Researcher: The target is a VOC family protein from Parasphingorhabdus.

Target sequence: MITGLHHVQLAMPEAGEEQAREFYSELLDIPERTKPATLQANGGCWFEKEQVRVHLGIERDFRPAKKAHPAFQASDFHNLMEKLKNAGYRIQSAEPVDHHSRFFVNDPFGNRIEFINAESEF

Starting antibody Fv, numbered sequentially along each chain: VH: EVQLVQSGAEVKKPGASVKVSCKASGYISKGYDIHWVRQAPGQGLEWIGGINPYHGVEFYRRKFQGRVTMTADTSTSTVYMELSSLRSEDTAVYYCARQHSLTRKMEYWGQGTLVTVSS VL: DVQVTQSPSSLSASVGDRVTITCRSSESAQNLRGDNYLSWYLHKPGKAPQLLIYEASKRASGVPDRFSGSGSGTDFTLTISSLQPEDFATYYCQQNYYGRGTFGQGTKVEIK

Modeller: The structures and binding changes described here are computed predictions, not experimental observations.

Researcher: What does VH K30P with VL Y97R do?

Modeller: It gives a predicted gain. The starting design cannot be placed reliably on the target, whereas here VH P30, in CDR-H1, rests against target P13, and VL R97, in CDR-L3, forms a salt bridge with target E26. Both pairings make chemical sense, but their contributions cannot be separated. This mutant becomes the incumbent, on which further changes are made.

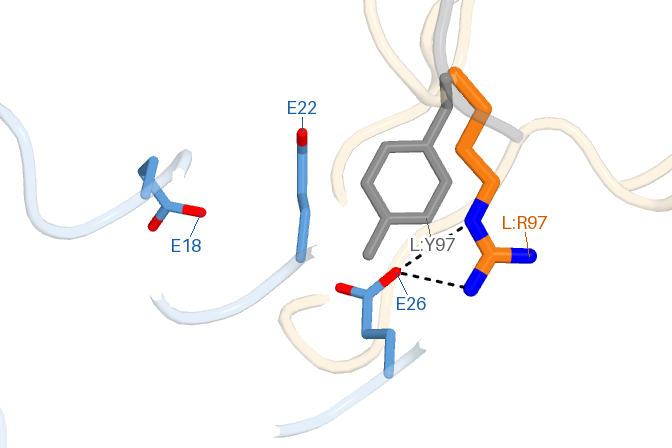
VL Y97R near target E18, E22 and E26, with the old side chain gray, the new one orange and target residues blue. Only one of the repeated predictions is pictured each time, with dashes for its possible hydrogen bonds; only those that persist from model to model count as bonds in the text.

Researcher: How about VL L32Y, in CDR-L1?

Modeller: That is a predicted loss. Leucine lies against target E26; tyrosine instead meets target R21 and hydrogen-bonds to it, while VH H55 loses contact with target P64. The new bond apparently does not repay the lost packing, so leucine stays.

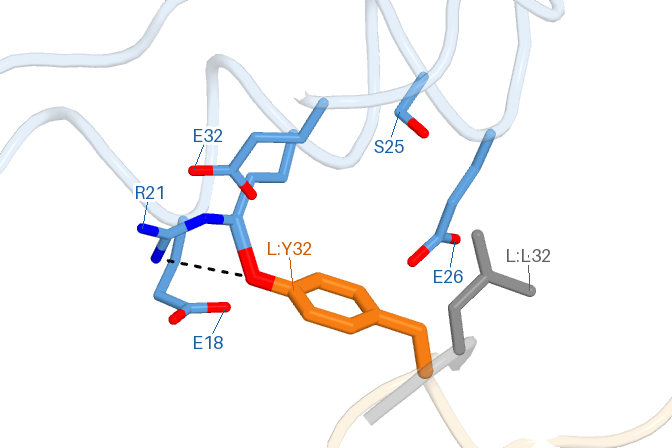
VL L32Y with target E18, R21, S25, E26 and E32.

Researcher: And VH R104N together with VL L32D?

Modeller: A large predicted loss, leaving no dependable binding arrangement. In the incumbent, VH R104 in CDR-H3 pairs with target E22, and VL L32 touches target E26. Removing a positive charge and adding a negative one beside this acidic helix probably works against binding, though either change could dominate.

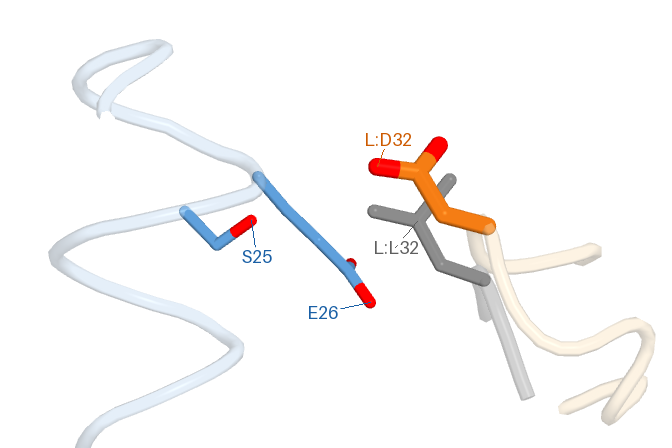
VL L32D beside target S25 and E26.

Researcher: What happens with VH S101E and VL Y98R?

Modeller: The predicted loss is large, and the mutant has no reliable placement. VH S101, in CDR-H3, only grazes target Q19, but VL Y98, in CDR-L3, nestles against target E22, L27 and A87. Arginine may suit that partly nonpolar patch poorly, and glutamate may be unwelcome near the acidic helix.

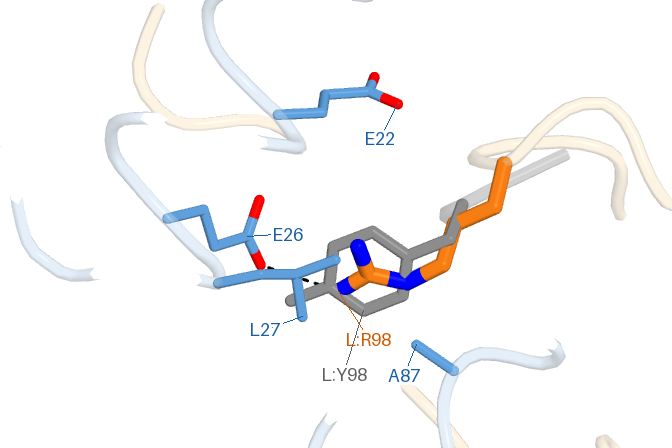
VL Y98R with target E22, E26, L27 and A87.

Researcher: What about VH H55L, in CDR-H2?

Modeller: It brings a large predicted gain and joins the incumbent. Histidine contacts target P64 and F109, whereas leucine sits against target F62 and F109. A fully nonpolar side chain plausibly fits these aromatic rings better than a polar one. Elsewhere, framework residue VH Q65 gains a hydrogen bond to the backbone of target I91.

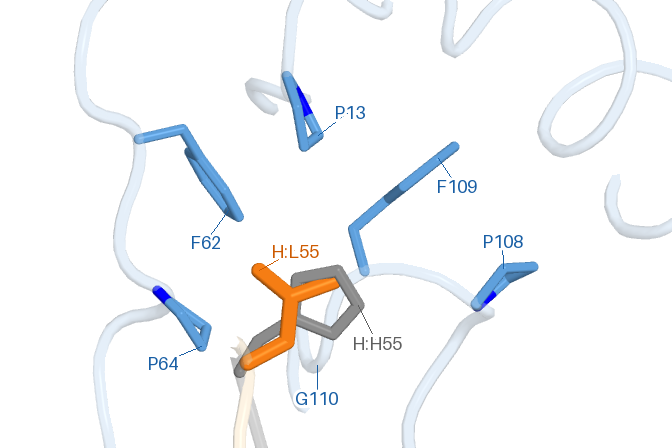
VH H55L among target P13, F62, P64 and F109.

Researcher: How does VH S101D with VL Y37K compare?

Modeller: It shows a large predicted loss, with no trustworthy complex. The original contacts are light: VH S101 with target Q19, and VL Y37, in CDR-L1, with target E18 and E22. Both mutants with an acid at VH 101 fare badly, which is consistent with repulsion from the helix, but each carries another change that could be responsible.

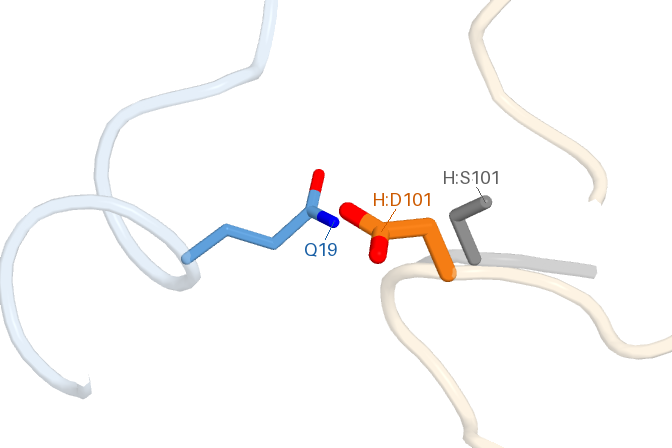
VH S101D near target Q19, with the mutant laid onto the incumbent's pose.

Researcher: What comes of VH V57K plus VL R33Q?

Modeller: A large predicted loss, and the binder's position becomes uncertain. VH V57, in CDR-H2, skims target D107 through G110, where a long lysine may not fit. VL R33, in CDR-L1, sits near the like-charged target R21 but forms a salt bridge with target E18. Neutral glutamine would remove the attraction along with any repulsion.

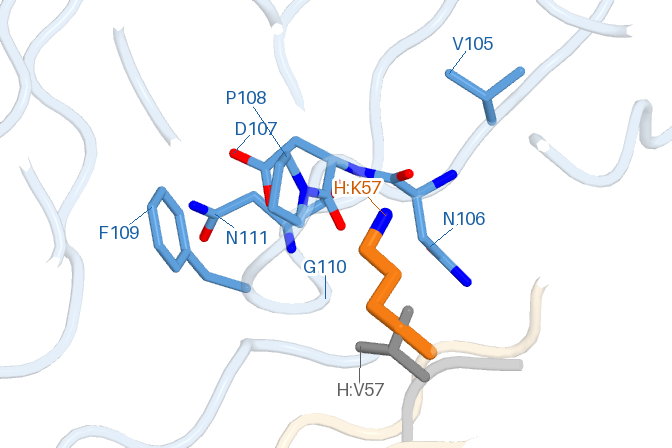
VH V57K near target D107, P108, F109 and G110, overlaid on the incumbent's pose.

Researcher: And VH F59L with VL Y37N?

Modeller: This pair also gives a large predicted loss, without a convincing placement. VH F59, in CDR-H2, just brushes target G88, as VL Y37 does target E18 and E22. Such faint contacts do not explain the result; the aromatic rings might support the binder's own loops.

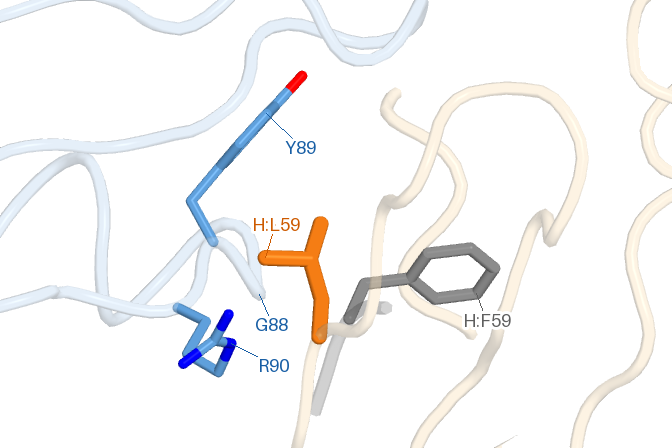
VH F59L near target G88, Y89 and R90, overlaid on the incumbent's pose.

Researcher: What does VL D35R do in CDR-L1?

Modeller: Predicted binding is about unchanged. Aspartate lies near the like-charged target E18, but arginine finds no lasting partner. VL R33 gains contact with target R21 and VL Y98 hydrogen-bonds to target E26, while VL D1 loses a backbone hydrogen bond to target N86. These shifts may offset one another, and the incumbent keeps aspartate.

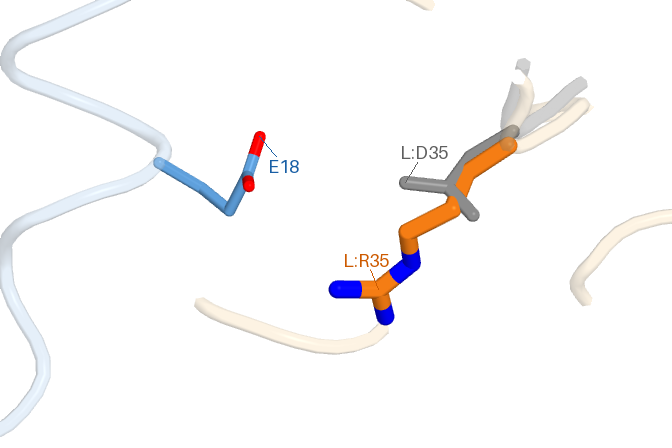
VL D35R beside target E18.

Researcher: And VH H100D, in CDR-H3?

Modeller: The prediction is essentially level, so histidine stays. Neither side chain makes a persistent contact with the target, which may be why a negative charge is tolerated here.

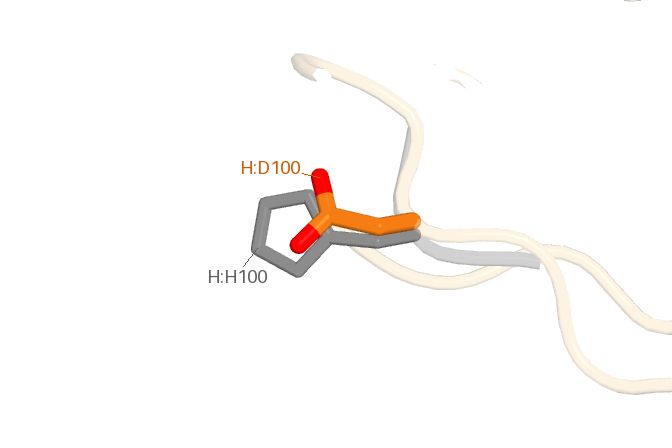
VH H100D, with no target residue close enough to be drawn.

Researcher: How does VH Y54M/F59T fare?

Modeller: It produces a large predicted loss. VH Y54, in CDR-H2, lies against target R63 and makes a backbone hydrogen bond to it, whereas methionine scarcely reaches it. Threonine sits more closely against target G88 than phenylalanine does. VL R100 gains a hydrogen bond to the backbone of target N86 but leaves target Y89, and VH Q65 loses its bond to target I91. The weakened contact with target R63 is a plausible cause, though it is not isolated.

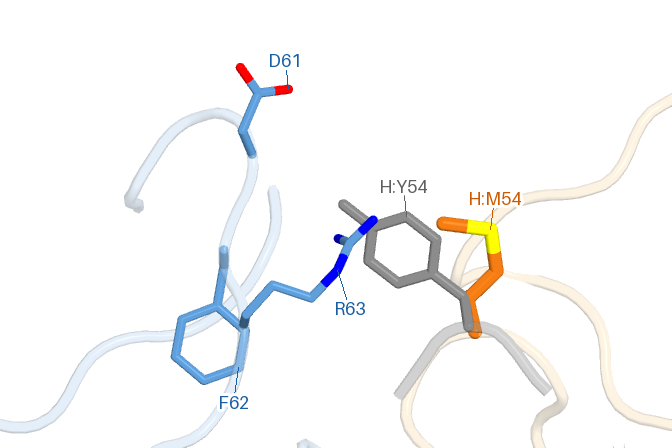
VH Y54M with target D61, F62 and R63.

Researcher: What about VH R104K?

Modeller: There is no appreciable predicted change. Lysine keeps the salt bridge with target E22, suggesting that either long, positive side chain serves. The incumbent retains arginine.

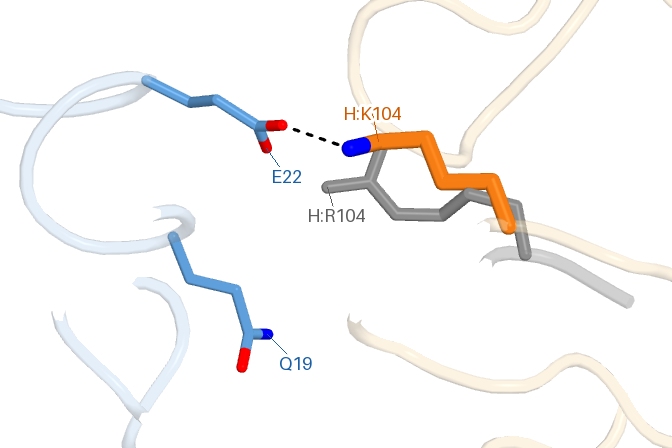
VH R104K near target Q19 and E22.

Researcher: And VL Y98V?

Modeller: Predicted binding stays about the same. Valine gives up tyrosine's contacts with target E22 and L27. VH Q65 also disengages from target R90 and I91, and VL D1 from target N86. The contacts do not explain why this costs so little, but the ring appears dispensable. The incumbent stands.

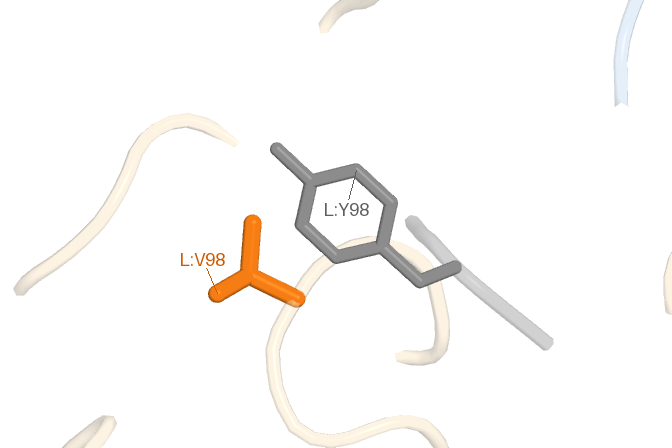
VL Y98V, with the incumbent laid onto the mutant's pose and no target residue close enough to be drawn.

Researcher: What does VL Y98F/R100F give?

Modeller: A predicted tie, so neither change is kept. VL F98 preserves the contacts with target E22 and L27 and adds A87. Also in CDR-L3, VL F100 touches target A87 and Y89, where arginine touches G88 and Y89. VH L55 picks up target P13 and VH F59 target Y89, but VH Q65 loses its bond to target I91. Extra packing need not bring a net benefit.

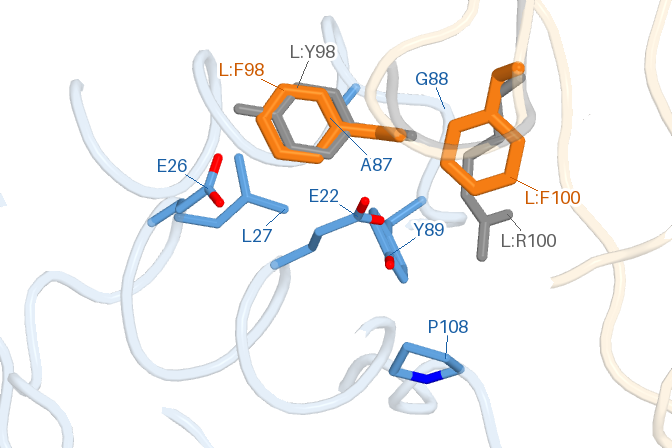
VL Y98F/R100F with target E22, L27, A87, G88 and Y89.

Researcher: How about VH R104H?

Modeller: That gives a predicted loss. The salt bridge with target E22 becomes a hydrogen bond, and VL Y98 loses contact with the same glutamate. Histidine is shorter and mostly uncharged, so alongside the tolerated lysine, this suggests that charge and reach matter here.

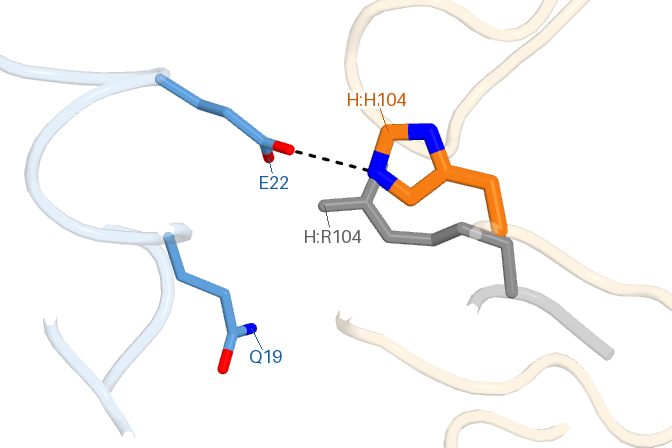
VH R104H near target Q19 and E22.

Researcher: What happens with VL G99L, in CDR-L3?

Modeller: The predicted gain is large, and the change is kept. Glycine has no sustained target contact. Leucine lies against target G88 and Y89, and its backbone hydrogen-bonds to that of target A87. VH R62 gains contact with target N86, VH L102 with target Q19 and VL R33 with target R21, while VL R100 leaves target Y89. Leucine probably fills unused space and helps seat the wider interface.

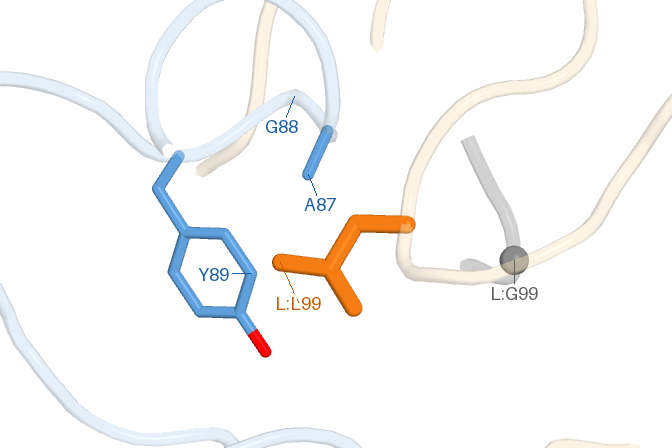
VL G99L near target A87, G88 and Y89, with the earlier binder laid onto the mutant's pose.

Researcher: Which design is best overall?

Modeller: The one carrying VH K30P/H55L and VL Y97R/G99L, a large predicted gain over the start, with a confidently modelled interface.

Its sequence: VH: EVQLVQSGAEVKKPGASVKVSCKASGYISPGYDIHWVRQAPGQGLEWIGGINPYLGVEFYRRKFQGRVTMTADTSTSTVYMELSSLRSEDTAVYYCARQHSLTRKMEYWGQGTLVTVSS VL: DVQVTQSPSSLSASVGDRVTITCRSSESAQNLRGDNYLSWYLHKPGKAPQLLIYEASKRASGVPDRFSGSGSGTDFTLTISSLQPEDFATYYCQQNRYLRGTFGQGTKVEIK

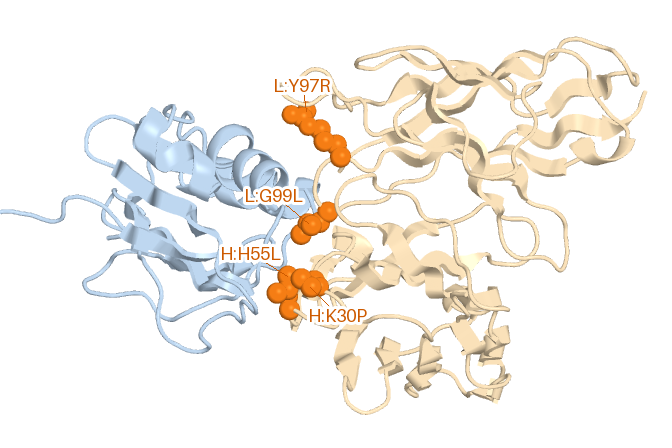
The whole final complex, with the target pale blue, the binder pale orange and side chains that differ from the start as orange spheres.

Researcher: So what does this target want from a binder?

Modeller: The predictions most clearly favor nonpolar side chains against its aromatic loop residues: leucine at VH 55 for target F62 and F109, and leucine at VL 99 for target Y89 and neighboring G88. Each is supported by a single change. VH P30 against target P13 and VH Y54 against target R63 also look useful, though that evidence comes from paired changes.

Along the acidic helix, they favor positive charge: arginine or lysine at VH 104 for target E22 and, less certainly, VL R97 for target E26 and VL R33 for target E18 and E26. Charge seems to need a partner, since arginine at VL 35 adds nothing.

The modelled interface also includes positions that are never varied. VH E58 and R62 form salt bridges with target R90 and E82, respectively, and VH Y60 and Q65 hydrogen-bond to the target backbone at G88 and I91.

VL 98 tolerates valine or phenylalanine, and VH 100 aspartate. The predictions disfavor histidine at VH 104 and tyrosine at VL 32. With the caution that paired changes require, they also argue against acids at VH 101 or VL 32, positive charge at VH 57 or VL 98, and giving up the aromatic rings of VH Y54, VH F59 or VL Y37.